# Substitutions in a minibinder against a phage Holliday junction resolvase

The target is a Holliday junction resolvase from a tailed phage (Caudoviricetes), a type of enzyme that cuts four-way DNA junctions.

Target sequence: MKDEHGMWKYLRPKLAPHGMFTRIETGGTASGVPDVDAFIEDYGPLKIELKICKNVNDGFTLRPAQHRFMQDRIKLGDRRLWILASIDDRSISAQPRWLLIHGSSSRQLIEDKSVANWMKHAWYDHHGFLDNESIERLISEMQVV

The site spans helix residues such as Ile74, Ser104, Gln108 and Glu141, strand residues His102 and Trp123, and loop residues including Arg79 and Val145.

Starting binder, 75 residues: MSKKKKKQKKRLEEILDYYKKNKIDLSKPKDAFDLMQSPDFEVRALFREALRLLKKFPKKKKQKILDAYFSMFKN

Computed backbone of the complex, before any changes:
Amino acid sequence: MKDEHGMWKYLRPKLAPHGMFTRIETGGTASGVPDVDAFIEDYGPLKIELKICKNVNDGFTLRPAQHRFMQDRIKLGDRRLWILASIDDRSISAQPRWLLIHGSSSRQLIEDKSVANWMKHAWYDHHGFLDNESIERLISEMQVV
Amino acid sequence: MSKKKKKQKKRLEEILDYYKKNKIDLSKPKDAFDLMQSPDFEVRALFREALRLLKKFPKKKKQKILDAYFSMFKN
């Protein structure tokens, strides 16, 4: 996966059997609205922010507006906010790693961009390409809240 | 109840008993917050396992615990 757009192209057909997943293209970055608007069958709506790390030395970047959006929504009672991060650094592994992180950790994620820190906050951590079992697990973890 | 469900129920009881023995009350906001936001991965992982197992059993207990955790983000 080359970037977050490539990450979405990879994810979309795998997620589609489990609900309706739509990428939000607002054009502006100031809103902090997550990339993916989702509705999981028999569960309901949620939002997913996509993040990719191509070089572990760079880490992940959660933007201040994205952090602020998640904090504000959680304060208002919206718990259905997720970050789906991929470590896809070919210099250390031929296979990606996938981290599902709840939006309630957004402060800790913005304070420390390191892969090690983001891994510590994952609700689900999968090493390798996503198959039916790992996708079902991902969907199930998002429904905990 | 299937063998899988009986194993999951037993595991949940073990986790809840562990919390009780260590005087951890999952319905208290600070306790739930400290578990989920612990710097120790194993502490967080155990709490998430408990929440996953509670999804398959009494939903009222899971909701109470989640309400306690998320209340720490108000104000």
């Amino acid at each position: 996966m080359k970037d977050e757009h490539g990450m979405w192209k990879y994810l979309r057909p795998k997620l589609a059997p489990h609900g309706m997943f739509t990428r939000i293209e607002t054009g502006g970055t100031a809103s902090g609205v997550p990339d993916v608007d989702a509705f999981i069958e028999d569960y309901g709506p949620l939002k997913i922010e996509l993040k990719i790390c191509k070089n572990v030395n760079d880490g992940f970047t959660l933007r201040p507006a994205q952090h602020r959006f998640m904090q504000d929504r959680i304060k208002l009672g919206d718990r259905r906010l997720w970050i789906l991060a991929s470590i896809d650094d070919r210099s250390i592994s031929a296979q990606p790693r996938w981290l599902l992180i709840h939006g309630s950790s957004s402060r800790q994620l913005i304070e420390d961009k390191s892969v090690a820190n983001w891994m510590k906050h994952a609700w689900y951590d999968h090493h390798g390409f996503l198959d039916n079992e790992s996708i079902e697990r991902l969907i199930s973890e998002m429904q905990v809240v | 109840m299937s063998k899988k469900k009986k194993k999951q129920k037993k595991r949940l009881e073990e986790i809840l008993d562990y919390y009780k023995k260590n005087k951890i009350d999952l319905s208290k906001p600070k306790d739930a917050f400290d578990l989920m936001q612990s710097p120790d991965f194993e502490v967080r992982a155990l709490f998430r396992e408990a929440l996953r197992l509670l999804k398959k059993f009494p939903k009222k207990k899971k909701q109470k615990i989640l309400d306690a955790y998320f209340s720490m983000f108000k104000n």

Every complex here is a computed model, so structures and binding outcomes alike are predictions, not measurements. Each mutant is built on and compared with the reference, the best design so far. The first reference is the starting binder, which has no reliable placement on the target.

## Val43Thr

Would the Val43Thr mutant be preferred over the reference? No, neither is predicted to bind better. Threonine adds a hydroxyl to helix 3 at similar size, but neither design docks reliably. Val43 stays.

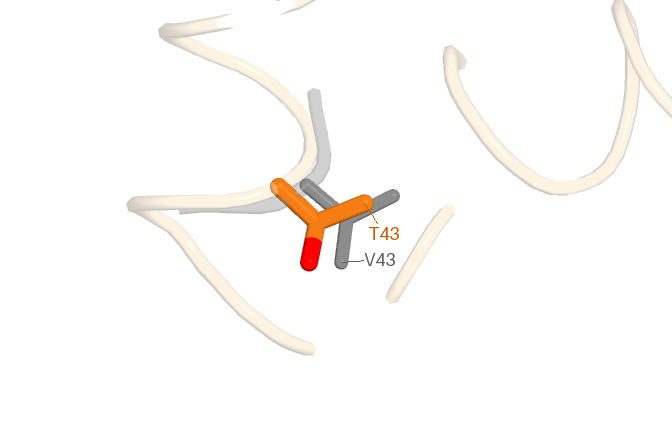
Val43Thr has no target residue close enough to draw; close-ups show old side chains gray, new ones orange and target residues blue. Only one of the repeated predictions is pictured each time, with dashes for its possible hydrogen bonds; the text follows the consensus of the predictions, so the two can differ.

## Asp34Lys and Gln37Glu

Is my colleague right that Asp34Lys with Gln37Glu binds more poorly? Yes, predicted binding is weaker, and both are dropped. Helix 2 has one charge reversed and another added, but without a trustworthy pose the cause is unclear.

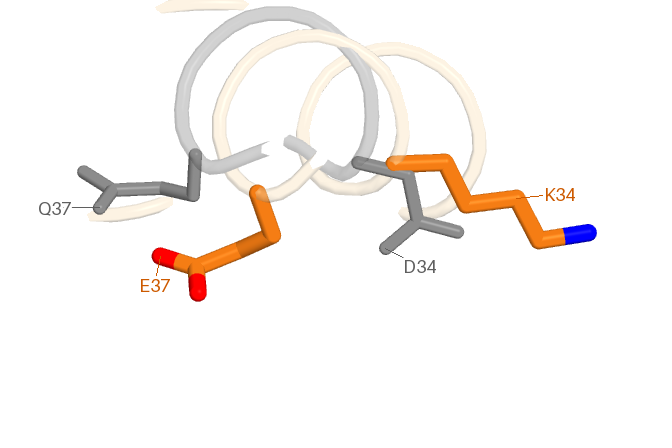
Gln37Glu and Asp34Lys, with the old binder laid onto the new pose and no target residue close enough to draw.

## Asn22Lys

How does Asn22Lys affect recognition of the target? Predicted recognition is essentially the same. The extra positive charge on helix 1 leaves the placement uncertain, and Asn22 stays.

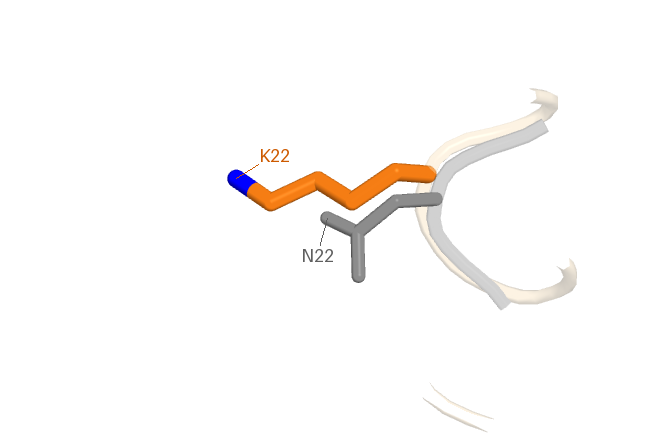
Asn22Lys, with no target residue within drawing range.

## Arg52Lys and Asp67Gln

Would Arg52Lys with Asp67Gln engage the target better? No, the reference is predicted to bind better and stands. Helix 3 loses a guanidinium group and helix 4 a negative charge, but neither model is settled enough to blame a contact.

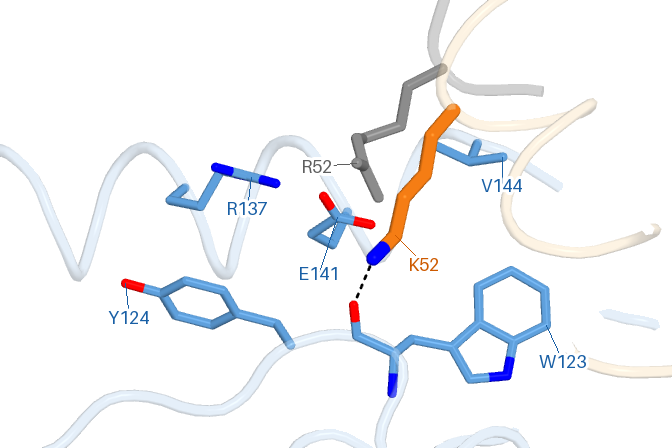
Arg52Lys with target Trp123, Tyr124, Arg137, Glu141 and Val144.

## Pro39Ala

Is it true that Pro39Ala weakens binding? No, computed binding is comparable. Alanine should loosen the loop between helices 2 and 3, but the pose remains unresolved. Pro39 stays.

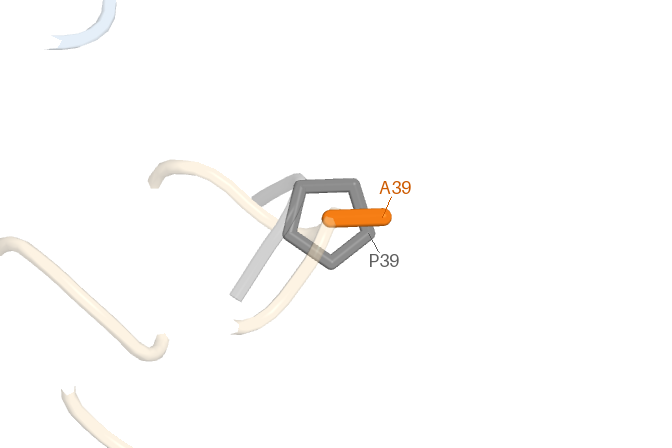
Pro39Ala, with no target residue near enough to show.

## Pro58Asp

What does Pro58Asp do to recognition? Predicted recognition improves greatly, and this mutant becomes the reference. The binder now docks in a defined way, yet Asp58 makes no lasting target contact, so its contacts cannot explain the gain. Replacing proline in this loop may let helices 3 and 4 sit more favorably.

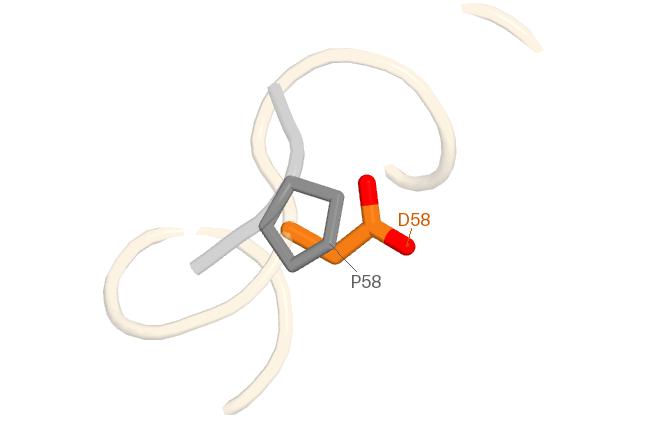
Pro58Asp, with no target residue close enough to draw.

## Arg48Lys

Would Arg48Lys be preferred? No, the reference is predicted to bind better and is retained. On helix 3, both side chains hydrogen-bond to the backbone of target Ala122 and lie against target Trp123, so the contacts leave the loss unexplained.

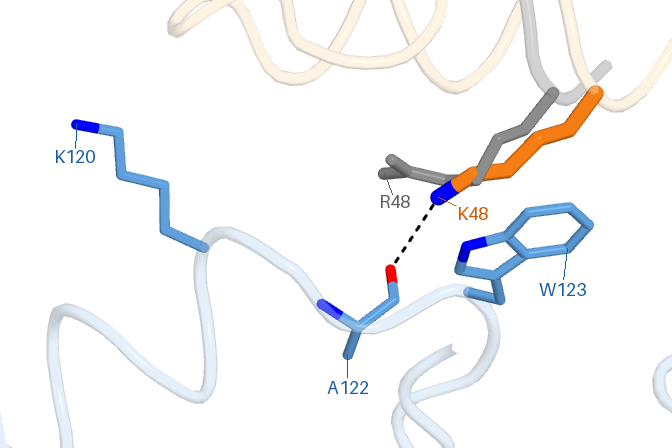
Arg48Lys with target Lys120, Ala122 and Trp123.

## Arg44Lys and Phe73Lys

Does Arg44Lys with Phe73Lys bind more poorly, as my colleague thinks? Yes, far more poorly in the prediction, and the defined pose is lost. Arg44 on helix 3 rests against target Lys120 and hydrogen-bonds to its backbone, while Phe73 on helix 4 covers target Ile74 and Ser104. A charged lysine seems ill suited to covering isoleucine, but either substitution could be responsible. Neither is kept.

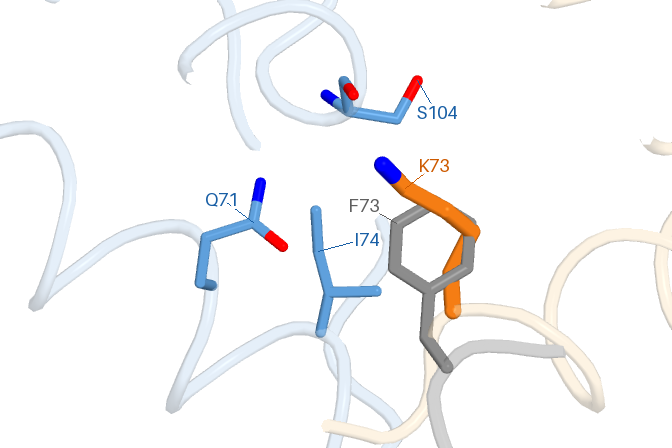
Phe73Lys, with the mutant laid onto the earlier pose, beside target Gln71, Ile74 and Ser104.

## Met36Tyr, Arg48Ile and Leu51Tyr

How do Met36Tyr, Arg48Ile and Leu51Tyr together affect recognition? Predicted recognition suffers badly, with no reliable pose, and all are discarded. In the reference, Met36 on helix 2 and Arg48 both touch target Trp123, and Leu51 on helix 3 grazes target Val144. Isoleucine cannot make arginine's hydrogen bond to target Ala122, and tyrosine may crowd position 51, but these effects are not separated.

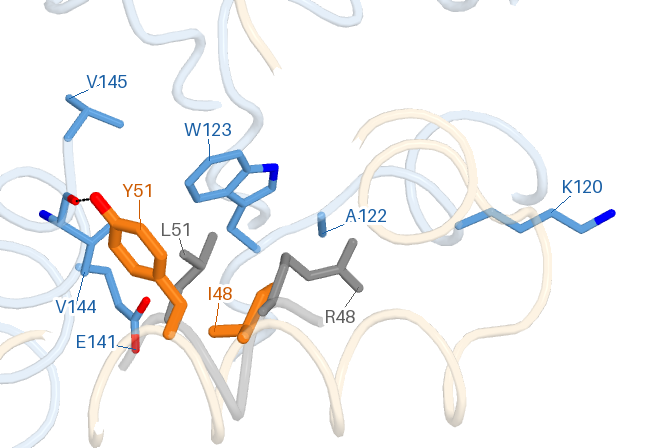
Arg48Ile and Leu51Tyr with target Lys120, Ala122, Trp123, Glu141, Val144 and Val145.

## Gln37Phe

Would Gln37Phe be preferred for engaging the target? Yes, it is predicted to bind better and becomes the reference. Gln37 on helix 2 hydrogen-bonds to target Gln108 and the backbone of target Ser104; phenylalanine instead lies across target Ser105, Gln108 and His121. Broad ring packing apparently outweighs those bonds. Elsewhere, binder Leu51 gains contact with target Trp123, while binder Phe41 and Leu66 leave target Lys120 and Val145, respectively.

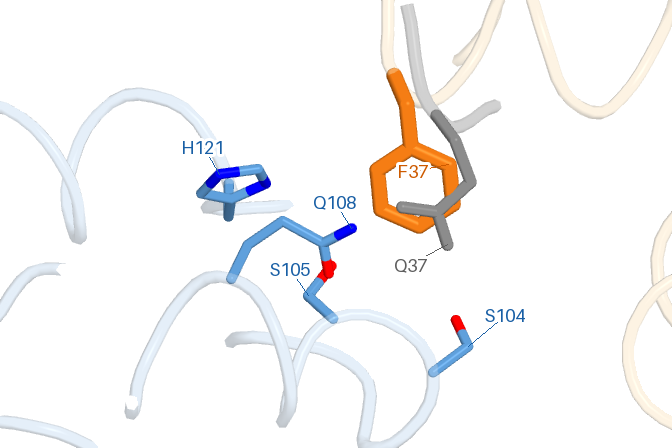
Gln37Phe with target Ser104, Ser105, Gln108 and His121.

## Arg48Lys and Ala50Ser

Is it true that Arg48Lys with Ala50Ser binds more poorly? No, predicted binding is comparable, and the reference stands. Arg48 now only packs against target Ala122 and Trp123; lysine keeps the Trp123 contact and hydrogen-bonds to the Ala122 backbone. Position 50, also on helix 3, has no steady contact either way. The earlier cost of Lys48 may depend on its surroundings.

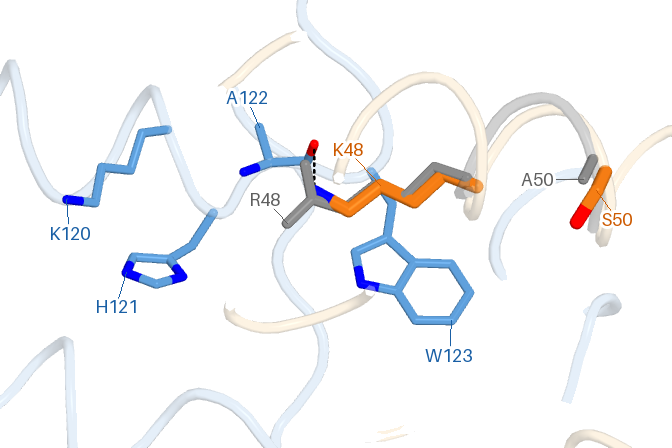
Arg48Lys and Ala50Ser with target Lys120, His121, Ala122 and Trp123.

## Asp17Glu

What is the effect of Asp17Glu on recognition? It looks essentially unchanged in the model. The charge is conserved at a helix 1 position where neither residue engages the target. Asp17 stays.

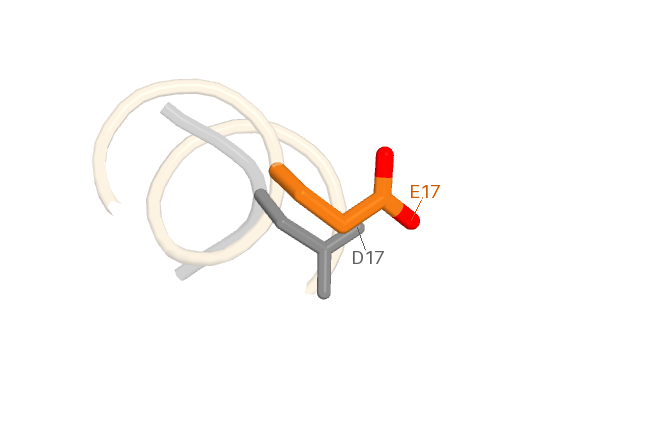
Asp17Glu, with no target residue within drawing range.

## Arg52Ala

Would Arg52Ala be preferred? No, the reference is predicted to bind better and remains. Arg52 on helix 3 packs against target Glu141 and forms a salt bridge with it, whereas alanine hardly reaches it. That pairing seems worth more than any repulsion from nearby target Arg137.

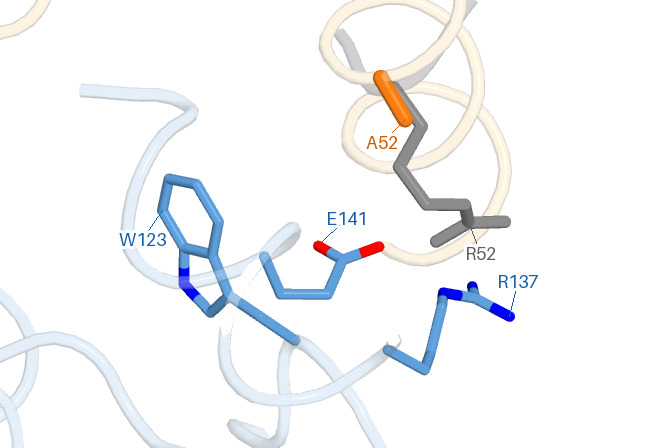
Arg52Ala with target Trp123, Arg137 and Glu141.

## Tyr19Phe, Met36Tyr and Arg48Lys

Is my colleague right that combining Tyr19Phe, Met36Tyr and Arg48Lys weakens binding? No, predicted binding is stronger, and all three carry forward. Tyr36 keeps methionine's packing against target Trp123 and adds hydrogen bonds to it and to target Ser105. Lys48 touches Trp123 and bonds to the backbone of target Ala122, while position 19 on helix 1 stays out of contact. Binder Arg52 gains a bond to the Trp123 backbone, and Leu66 replaces Phe70 against target Val145.

Tyr36 is a plausible contributor, but no mutant isolates it. Its presence here suggests that it does not alone explain the earlier triple mutant's loss.

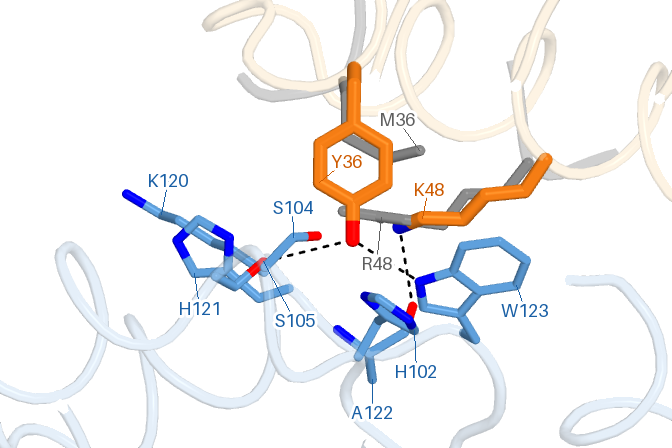
Arg48Lys and Met36Tyr with target His102, Ser104, Ser105, Lys120, His121, Ala122 and Trp123.

## Leu35Ala and Leu46Lys

How do Leu35Ala and Leu46Lys affect recognition? Predicted recognition improves, and the pair enters the reference. These positions, on helices 2 and 3, have no steady target contact before or after. Any benefit is presumably indirect, perhaps through the binder's own packing, and cannot be assigned to either substitution.

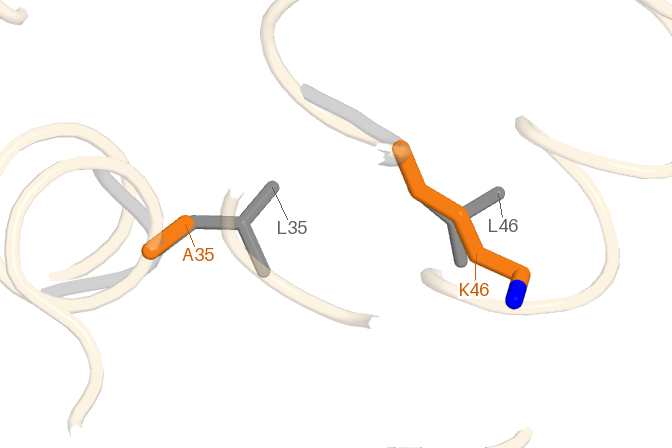
Leu35Ala and Leu46Lys, with no target residue near enough to show.

## Phe70Tyr

Would Phe70Tyr engage the target better? No, the prediction favors the reference, so Phe70 stays. This helix 4 ring packs against target Ile74, Arg79 and His102. Tyrosine keeps the latter two and hydrogen-bonds to His102 but loses Ile74, suggesting that the nonpolar contact matters more than the new bond.

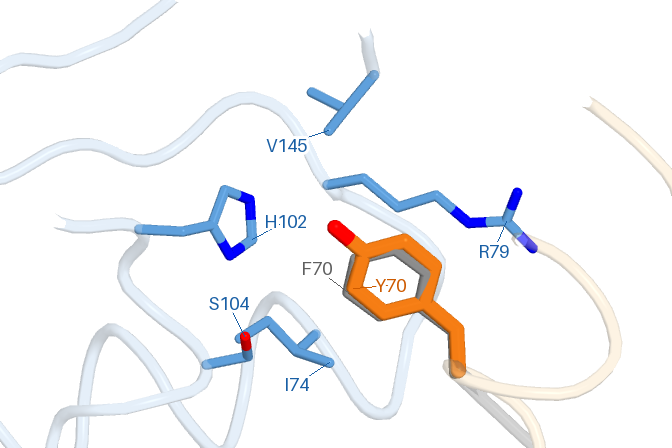
Phe70Tyr with target Ile74, Arg79, His102, Ser104 and Val145.

## Phe37Asn

Is it true that Phe37Asn binds more poorly? Yes, predicted binding falls, and Phe37 is retained. Asparagine trades packing across target Ser105, Gln108 and His121 for a hydrogen bond to Gln108, and binder Arg44 comes near the like charge of target Lys120. As with glutamine, an amide seems a poor substitute for the ring.

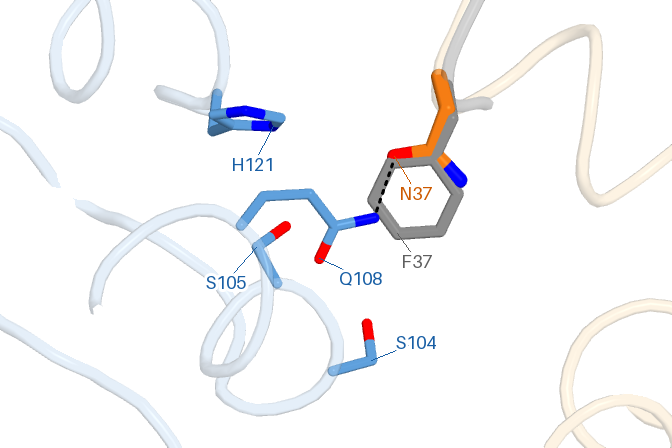
Phe37Asn with target Ser104, Ser105, Gln108 and His121.

## Phe73Tyr

What does Phe73Tyr do to recognition? Predicted recognition is about the same, and Phe73 stays. Tyrosine preserves packing against target Ile74 and Ser104, reaches target Gln71 and hydrogen-bonds to the Ser104 backbone. The new bond may only repay the cost of taking the hydroxyl out of water.

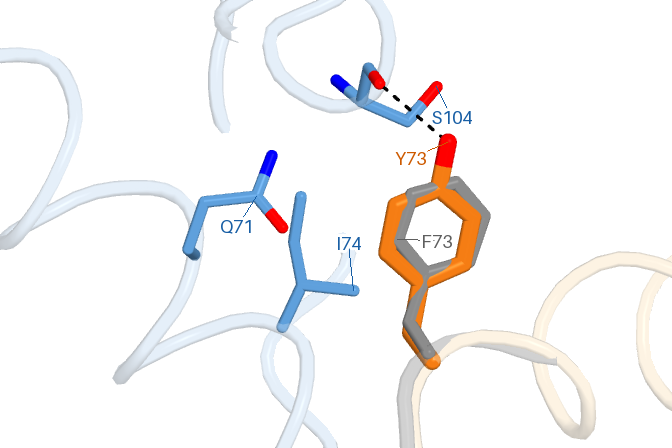
Phe73Tyr with target Gln71, Ile74 and Ser104.

## Arg52Met and Leu66Tyr

Would Arg52Met with Leu66Tyr be preferred? No, the reference is predicted to bind far better, and the mutant has no dependable pose. Methionine cannot supply Arg52's salt bridge to target Glu141 or its bond to the backbone of target Trp123. Tyrosine may also be too bulky where Leu66 on helix 4 meets target Val145. Their shares are unknown, and neither is kept.

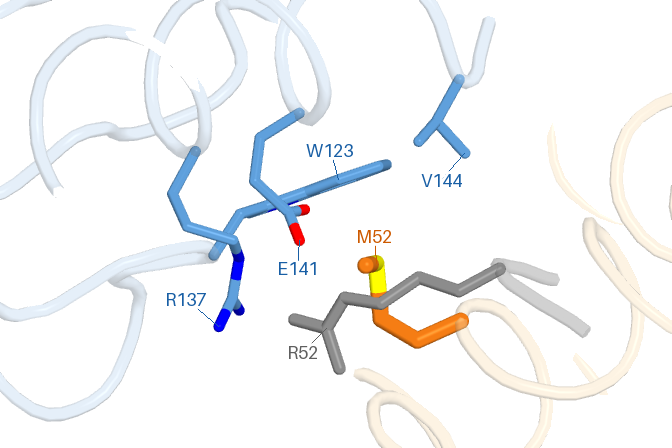
Arg52Met with target Trp123, Arg137, Glu141 and Val144.

## What this target wants

The best design carries Tyr19Phe, Leu35Ala, Met36Tyr, Gln37Phe, Leu46Lys, Arg48Lys and Pro58Asp. It has a confidently modeled interface and is predicted to bind far better than the start.

Final sequence: MSKKKKKQKKRLEEILDYFKKNKIDLSKPKDAFDAYFSPDFEVRAKFKEALRLLKKFDKKKKQKILDAYFSMFKN

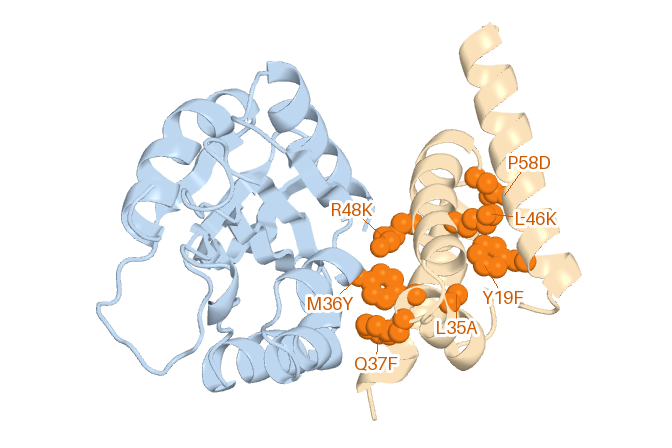
The whole final complex, with the target pale blue, the binder pale orange and side chains that differ from the start as orange spheres.

The predictions favor aromatic packing: binder Phe37 across target Ser105, Gln108 and His121, Phe70 against target Ile74, Arg79 and His102, and phenylalanine or tyrosine at 73 over target Ile74 and Ser104. Binder Tyr36, Lys48 and Leu51 surround target Trp123, and Arg52 is favored opposite target Glu141.

Other modeled contacts are never tested singly. Binder Arg44 and Lys62 bond to the backbones of target Lys120 and Val144, respectively, and Asp67 pairs with target Arg79. Binder Tyr69 bonds to target Ser104, while Lys55 and Leu66 rest on the target's C-terminal residues. Away from the interface, the predictions favor aspartate over proline at 58, and Ala35 with Lys46.

They disfavor amides at 37, a hydroxyl on the ring at 70 and losing arginine at 52. Lysine at 44 or 73, isoleucine at 48 and tyrosine at 51 or 66 are suspect, though only tried in combinations. On this surface, the models suggest that a hydrogen bond is not worth giving up good packing for.